A nanobody against a Purpureocillium cyanovirin-N domain protein

A phenylalanine in one of the target's loops marks this site, alongside strands bearing an arginine, an asparagine and tyrosines. The target is a cyanovirin-N domain-containing protein from Purpureocillium, possibly just one domain of it. Every structure and outcome here is computed, not measured.

Target: MLPVTLTPTAMLGLFAAAAAQLTSQCQFVRFSPGFDPNDPISYTARCARVPGEPAEVCSELRLEHCFTNNDGSLGAAIDDNAERFTSSCPSCNVDSSGTIMFCICERLSKSYVYTSIRLGDFITVHDGLLACTTTVARQISECPVSWIGGPPRRRHFVG

Starting nanobody: QVQLVESVGGLVQPGDSLRLSCAASGPGVRIYGRAWFRQVPGKEREFVSHIMWDGKTFYADSVEGRFTISRDSAKRTVYLQMNTLAPEDTAAYYCAAFYSYYSSGGDPVYSLSWGQGTLVTVSS

In silico complex, binder last:
């Protein structure tokens, strides 16, 4: 779901693509917008090591080197020398499923626009670890419990 | 978890002013940002204005100098003062609240809520 209202048909037609590793292998856990220097902008997910297998890894991907701001449009960083998009995009969040990141970004004209990027097009999964072109996530031993998805199922076998 | 209630919009003439408000409710949350967006049917929703917890404000180029975002934190209400309205400002206006809360795991969880939208029509 985007913060703007788009018709389901228009969204499907515009973004219809093969399932990305992020959405097919991972459960979104947490996004940090980076307001605290001790909690920088980052994306956390629990991902299968191998698609369809039960073994999972929880990892946190620092995002500051994953993207660039190109005159108010978010794009992938192609190397780690790119300026951090966070210097010109002061406010970011994700949708409830952790699929689309939205940011308010400064244009070269010094005005601001709200822009978005589909994370699954740029974040990949390697042996359960999240990655973008410039950055590999760190493994987290105690995975935070997702508020929206709840804890991993340990169903009591009643009912 | 955050409910948003927007004020009634209106039909105005070019050059008029209009003020929108949006009250937020919901227990156990910290609101760290408020924003306004607008949408013309058949087009993507576009950013209008944003105010952060520290008071910093941001505006789209098309409204800077004419619109002012402000807030009353005690009432959990954000306002959009729209001056020098033009037919191009005709749209459904949506407020948003950026909020956080602490889950039992101890780390803050960040989320976003939208208002239902209110129509502003500037006659041509």
């Amino acid at each position: 779901m985007l913060p703007v209202t788009l018709t389901p048909t228009a969204m499907l037609g515009l973004f219809a693509a093969a399932a990305a590793q992020l959405t097919s292998q991972c459960q979104f856990v947490r996004f940090s917008p980076g307001f605290d220097p001790n909690d920088p902008i980052s994306y956390t997910a629990r991902c299968a090591r191998v698609p369809g297998e039960p073994a999972e890894v929880c990892s946190e991907l620092r995002l500051e080197h994953c993207f660039t701001n190109n005159d108010g449009s978010l794009g992938a960083a192609i190397d780690d020398n790119a300026e951090r998009f966070t210097s010109s995009c002061p406010s970011c969040n994700v949708d409830s499923s952790g699929t689309i990141m939205f940011c308010i970004c400064e244009r070269l004209s010094k005005s601001y626009v709200y822009t978005s990027i589909r994370l699954g097009d740029f974040i990949t999964v390697h042996d359960g670890l999240l990655a973008c072109t410039t950055t590999v996530a760190r493994q987290i031993s105690e995975c935070p419990v997702s508020w929206i998805g709840g804890p991993p199922r340990r169903r009591h076998f009643v009912g | 978890q955050v409910q948003l209630v927007e004020s009634v919009g209106g039909l105005v003439q070019p050059g008029d002013s209009l003020r929108l408000s949006c009250a937020a409710s919901g227990p156990g949350v910290r609101i760290y940002g408020r924003a306004w967006f607008r949408q013309v049917p058949g087009k993507e929703r576009e950013f209008v204005s944003h105010i952060m917890w520290d008071g910093k404000t941001f505006y789209a180029d098309s409204v800077e100098g004419r619109f002012t975002i402000s807030r009353d934190s005690a009432k959990r209400t954000v306002y959009l003062q729209m001056n020098t309205l033009a037919p191009e400002d005709t749209a459904a206006y949506y407020c948003a609240a950026f909020y956080s809360y602490y889950s039992s795991g101890g780390d803050p969880v960040y989320s976003l809520s939208w208002g239902q939208g209110t129509l502003v029509t500037v006659s041509s």

Numbering runs sequentially along each chain. Mutated residues are always the nanobody's, and the residues they contact are the target's. Each design is made from the baseline, the best so far, and compared with it.

At the start, the nanobody's framework residues Phe37 and Phe47 cover target Ile104, Tyr112, Val113 and Tyr114. Its Tyr32, Met52, Trp53 and Tyr110 gather around target Phe35.

1. Tyr32 to Asn, Asp107 to Asn and Tyr110 to His alter CDR1 and CDR3. Tyr32 touches Phe35 and hydrogen-bonds to Asn93, Asp107 meets Arg30, and Tyr110 lies against Pro33 and Phe35. The design ranks far worse, with no reliable pose. Smaller, polar side chains probably cover Phe35 poorly.

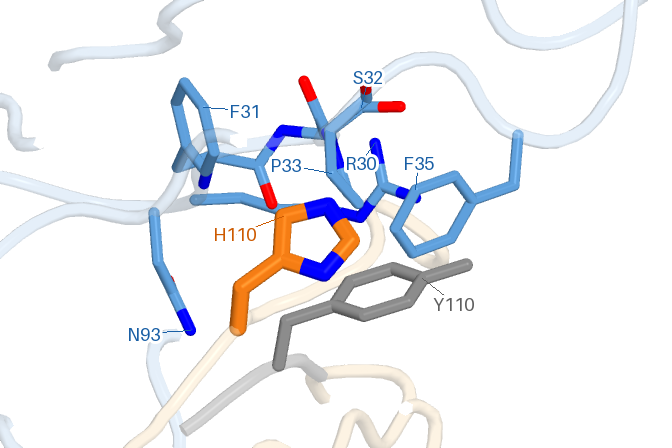
Tyr110 to His overlaid on the baseline pose near Pro33 and Phe35, with the old side chain gray, the new orange and the target blue. The close-ups each come from a single predicted structure, whose polar contacts are dashed; the description keeps to bonds found in a majority of the models.

2. Tyr32 to Phe and Tyr110 to Trp change the same rings beside Phe35, while Tyr101 to Phe affects a CDR3 residue without steady contact. Predicted affinity falls, and placement is uncertain. Aromatic character alone seems insufficient; a hydroxyl or ring shape may matter.

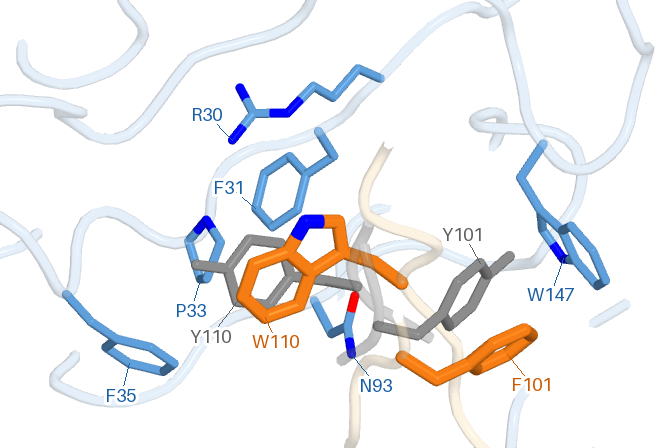
Tyr110 to Trp and Tyr101 to Phe overlaid on the baseline pose, with Pro33, Phe35 and Trp147.

3. Phe58 to Leu in CDR2 joins Phe98 to Gln and Leu112 to Trp in CDR3. Phe58 touches Pro90 and Tyr112, Phe98 touches Asn93, and Leu112 only grazes it. This ranks better and becomes the baseline. In a shifted pose, Leu58 keeps target Tyr112, Gln98 hydrogen-bonds to Ser91, and Trp112 rests on Asn93. The indole may fill space that leucine leaves open, though no mutation is isolated.

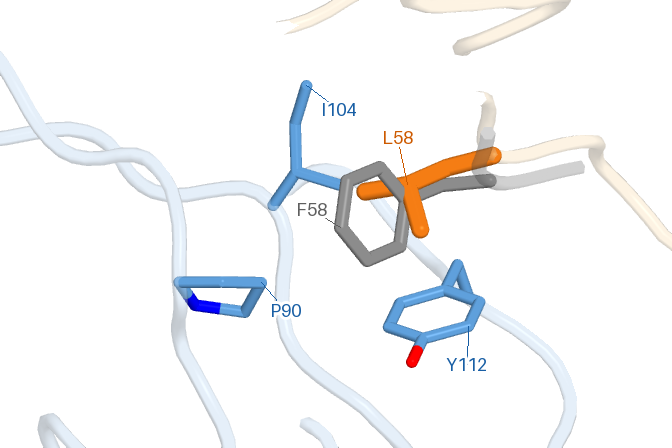
Phe58 to Leu, with target Pro90, Ile104 and Tyr112.

4. Met52 to Thr and Tyr59 to Phe in CDR2 accompany Ser103 to Gly and Val109 to Tyr in CDR3. The old residues respectively meet Pro90, Tyr112 (lightly), Ser146 and Arg30. Predicted affinity rises, and all four carry forward. The pose moves again: Phe59 forms a backbone-to-backbone hydrogen bond with target Tyr112, while Tyr109 touches Arg30 and Ser146 and bonds to Val145's backbone. These gains plausibly outweigh lost bonds, including Tyr32's to Asn93.

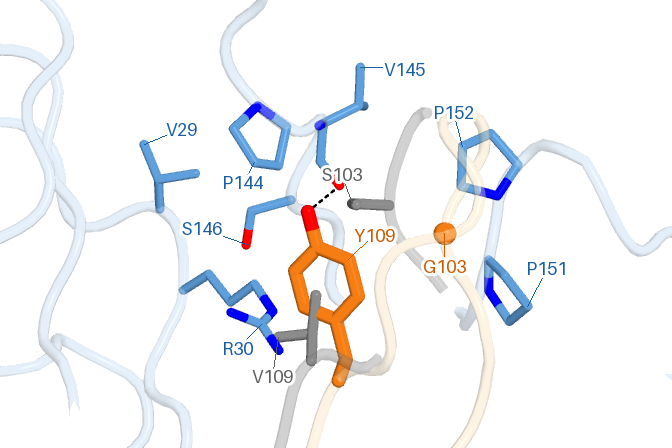
Val109 to Tyr and Ser103 to Gly, with Arg30, Val145 and Ser146.

5. Tyr101 to Trp, Pro108 to Ala, Tyr110 to Lys and Ser111 to His all lie in CDR3. Tyr101 brushes Trp147, Pro108's backbone bonds to Arg30, Tyr110 covers Pro33 and Phe35, and Ser111 brushes Asn93. The design ranks far worse and cannot be placed confidently. Losing proline may loosen the loop, and lysine probably suits the nonpolar patch poorly.

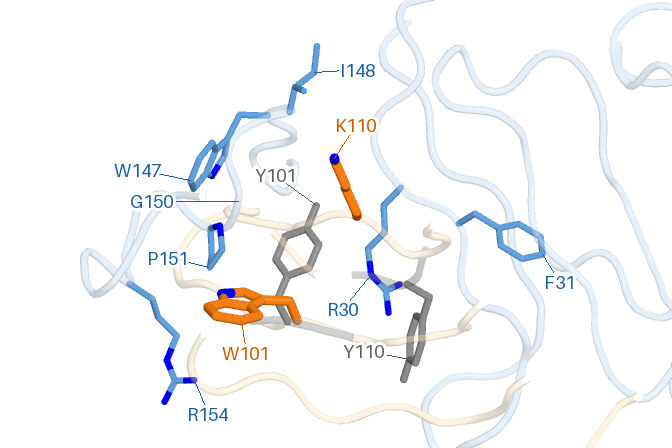
Tyr110 to Lys and Tyr101 to Trp overlaid on the baseline pose, with Arg30, Phe31 and Trp147.

6. His50 to Met in CDR2 comes with Gly106 to Trp, Asp107 to Tyr and Tyr109 to Thr. His50 bonds to Ser91 and touches Ile104, Gly106 has no steady partner, Asp107 meets Arg30 and Pro144, and Tyr109 bridges Arg30 and Val145. Predicted affinity is essentially unchanged, so the baseline stays. Met50 keeps the packing without the bond, and Thr109 disengages. Tyr107, reaching Arg30, Pro144 and Ser146 in a shifted pose, may compensate.

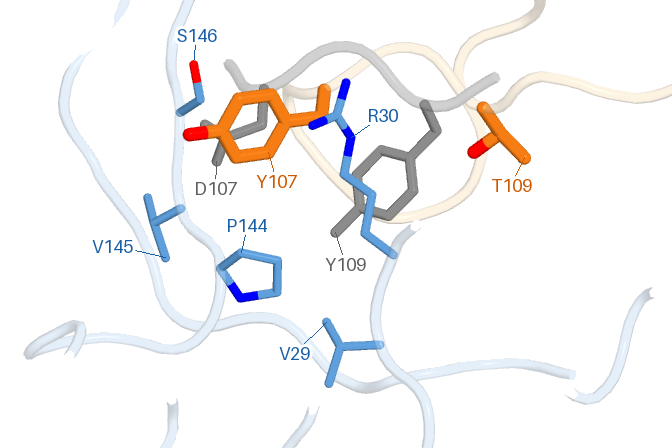
Asp107 to Tyr and Tyr109 to Thr, with Arg30, Pro144 and Ser146.

7. Next come Pro27 to Leu in CDR1, Leu58 to Ile, Tyr101 to Arg and Tyr102 to Glu. Leu58 rests on Tyr112 and Tyr101 skims Trp147; the others lack steady contacts. The design ranks worse. Ile58 still meets target Tyr112, but Phe59's backbone bond disappears and Arg101 finds no partner. Branching near the backbone at 58 might disturb its neighbor.

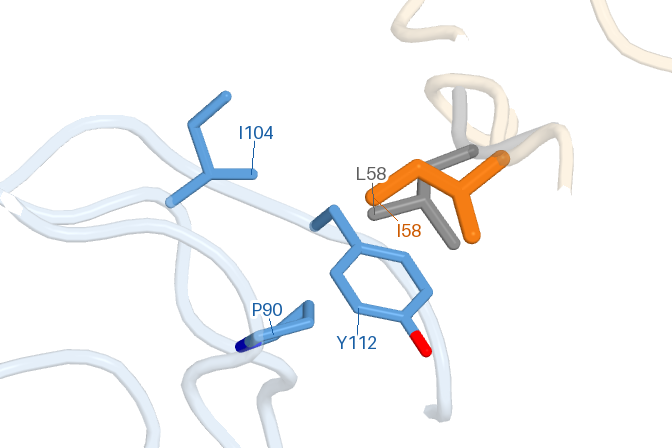
Leu58 to Ile, with target Pro90, Ile104 and Tyr112.

8. Leu58 to Gly, Tyr101 to Ser and Tyr110 to Ile shrink side chains facing Tyr112, Trp147 and the Pro33–Phe35 patch, respectively. Predicted affinity falls. Gly58 hardly reaches its partner, Ser101 loses contact, and Ile110 keeps only Pro33. The pose shifts and His50 leaves Ser91, suggesting that the lost bulk helps seat the nanobody.

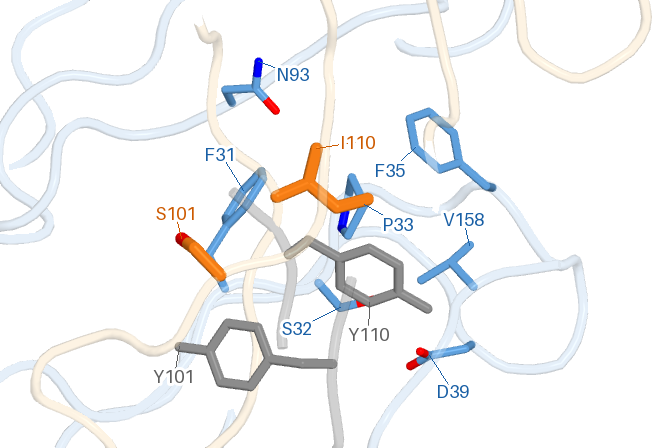
Tyr110 to Ile and Tyr101 to Ser, with Pro33 and Phe35.

9. Arg34 to Met changes a CDR1 residue without steady contact, while Tyr101 to Phe and Ser111 to Lys change residues grazing Trp147 and Asn93, respectively. The design ranks better and is the new baseline. Phe101 settles against Trp147, and Lys111 lightly reaches Asn93, Trp147 and Ile148. Ring-to-ring packing is a plausible gain, although Phe101 also appears in design 2, with different partners and an earlier baseline.

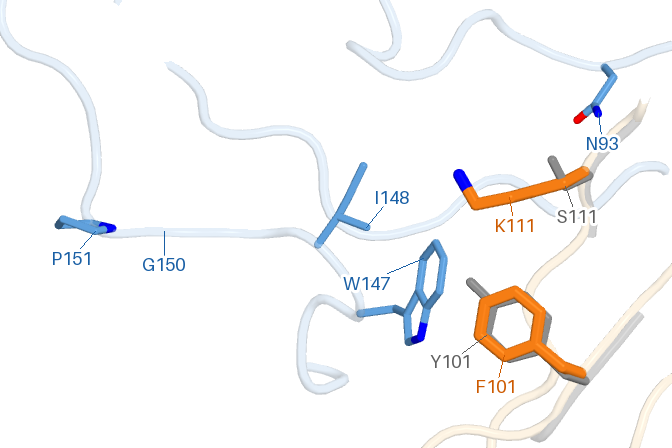
Tyr101 to Phe and Ser111 to Lys, with Asn93, Trp147 and Ile148.

10. Ser104 to Leu, Asp107 to Val and Trp112 to Leu replace residues that skim Val145, touch Pro144, and span Asn93 and Ile104, respectively. Predicted affinity falls sharply. Leu104 finds Trp147 and Val107 finds Arg30, but Leu112 scarcely reaches Asn93. The His50 and Phe59 hydrogen bonds vanish, as does Trp53's contact with Phe35, so the indole may brace the wider interface.

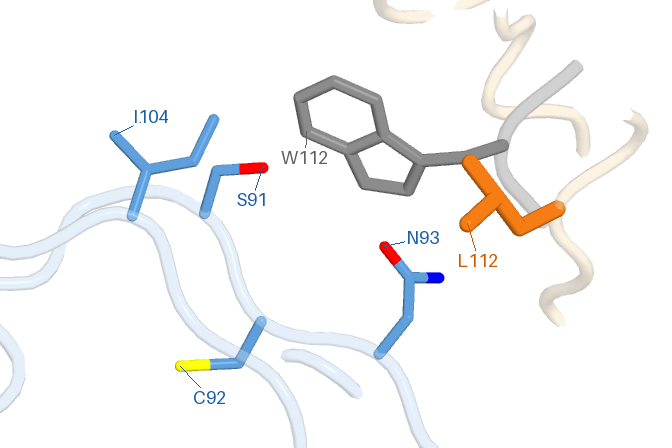
Trp112 to Leu, with target Asn93 and Ile104.

11. Thr52 to Val, Tyr110 to Arg and Trp112 to Tyr alter a light contact with Ser91 and the rings over Phe35 and Asn93. This ranks far worse, without a trustworthy pose. Charge beside Phe35 or the smaller ring at 112 could be responsible.

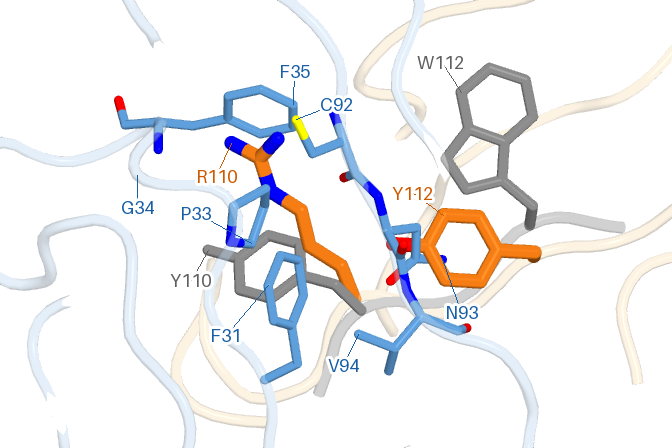
Tyr110 to Arg and Trp112 to Tyr overlaid on the baseline pose, with Pro33, Phe35 and Asn93.

12. Thr52 to Ser, Gln98 to Asn, Phe101 to Arg and Lys111 to Tyr are combined. Gln98 now lies against Phe35 and Phe101 against Trp147; the other two touch only lightly. Predicted affinity falls steeply, and no dependable pose emerges. Asparagine may be too short, and arginine may replace the ring poorly.

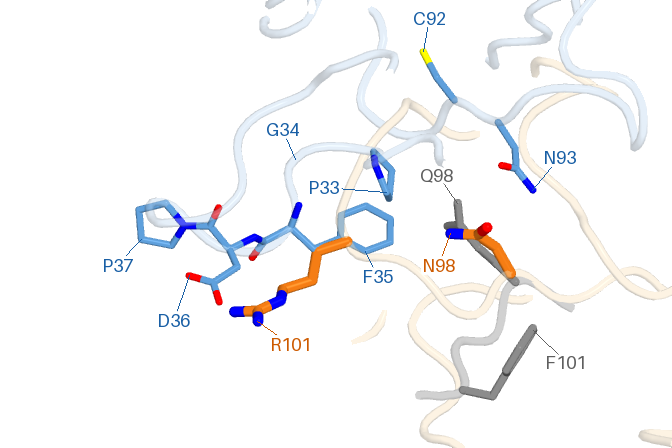
Phe101 to Arg and Gln98 to Asn overlaid on the baseline pose, with Phe35 and Asn93.

13. Leu58 to Phe, Asp107 to Gly, Pro108 to Gly and Trp112 to Thr affect contacts with Tyr112, Pro144, Arg30, and Asn93 and Ile104, respectively. The design ranks far worse, its position unresolved. Adjacent glycines probably slacken CDR3, while threonine lacks the indole's reach.

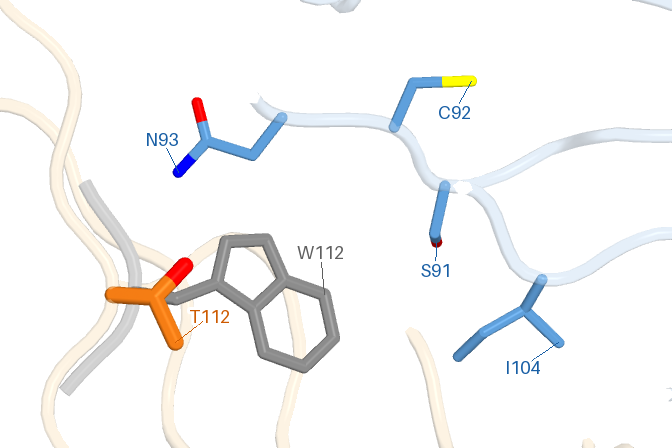
Trp112 to Thr overlaid on the baseline pose, with target Asn93 and Ile104.

14. Gln98 to Glu, Asp107 to Gly and Lys111 to Gly change the residues meeting Phe35, Pro144 and, lightly, the Trp147 region. Predicted affinity falls. Glu98 bonds to Ser91 while His50 loses that bond, Gly107 disengages, and Gly111's backbone bonds to Asn93. The new bonds apparently fail to repay the lost contacts.

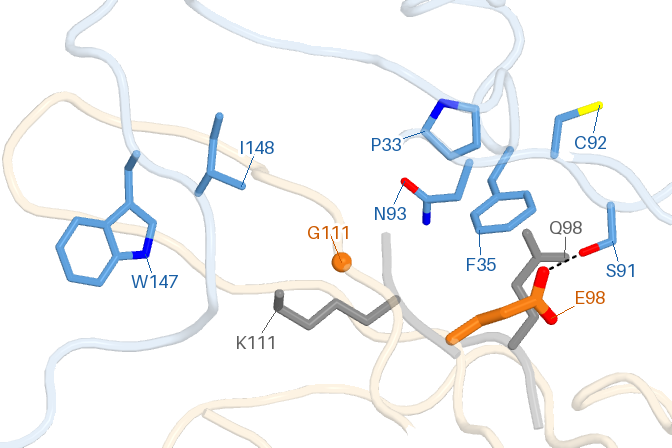
Gln98 to Glu and Lys111 to Gly, with Phe35, Ser91 and Asn93.

15. Thr52 to Ser and Lys111 to Leu alter glancing contacts, and Tyr110 to Ile replaces the ring against Pro33 and Phe35. The result ranks far worse, with no convincing placement. Design 8 suggests that isoleucine cannot reach Phe35.

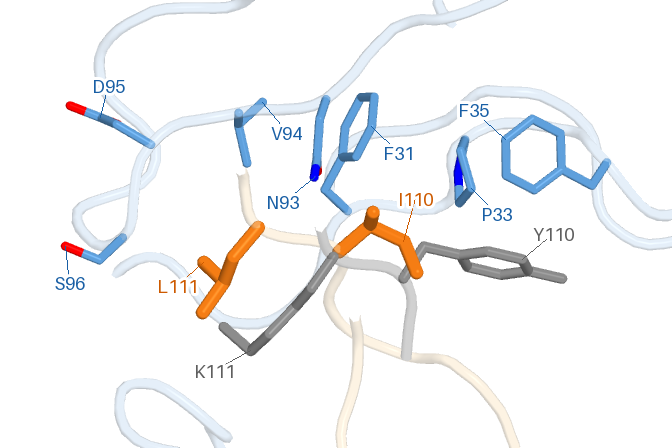
Tyr110 to Ile and Lys111 to Leu overlaid on the baseline pose, with Pro33, Phe35 and Asn93.

16. Gln98 to Phe, Phe101 to Ile and Lys111 to Tyr change the residues against Phe35, against Trp147 and just beside it. Predicted affinity falls a long way. Phe98 touches Pro33, Phe35 and Asn93, and Tyr111 bonds to Gly150's backbone, but Ile101 loses Trp147. That loss may contribute, though the contacts hardly explain so large a drop.

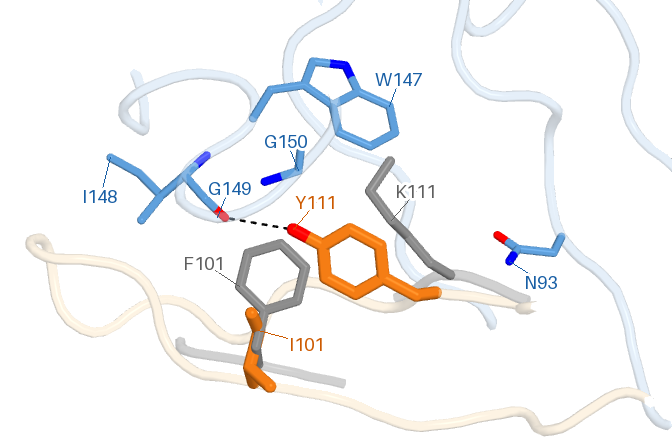
Lys111 to Tyr and Phe101 to Ile, with Trp147 and Gly150.

Design 9 is the best overall, carrying the mutations of designs 3, 4 and 9. It ranks far better than the start, with a confidently predicted interface.

Final nanobody: QVQLVESVGGLVQPGDSLRLSCAASGPGVRIYGMAWFRQVPGKEREFVSHITWDGKTLFADSVEGRFTISRDSAKRTVYLQMNTLAPEDTAAYYCAAQYSFYGSGGDPYYKWSWGQGTLVTVSS

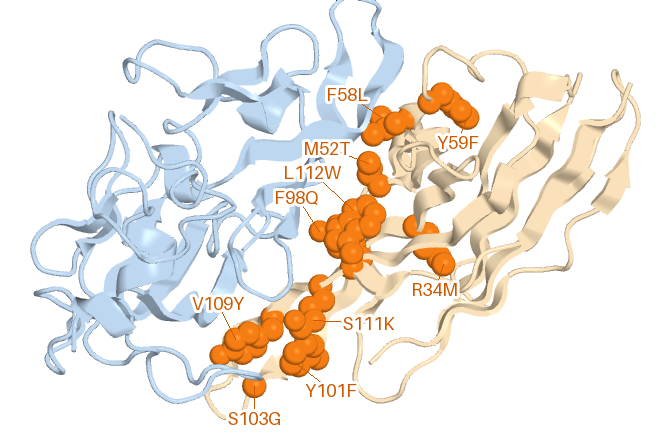
The final complex, target pale blue and nanobody pale orange, with side chains that differ from the start as orange spheres.

Because mutations always come in groups, individual preferences remain inferences. The predictions favor aromatic cover for target Pro33 and Phe35, supplied by nanobody Tyr32, Trp53 and Tyr110, with Gln98 alongside. They favor tryptophan at 112 over target Asn93 and Ile104, phenylalanine at 101 against Trp147, and a tyrosine near 107 or 109 facing Arg30, next to Pro108.

Along the target's Tyr112–Tyr114 strand, they favor keeping the nanobody's framework phenylalanines, Leu58 and Phe59's backbone bond, with His50 reaching target Ser91 nearby. They argue against replacing nanobody Tyr110, shrinking its Trp112, putting charged or small residues at 101, or introducing glycine at 107 and 108.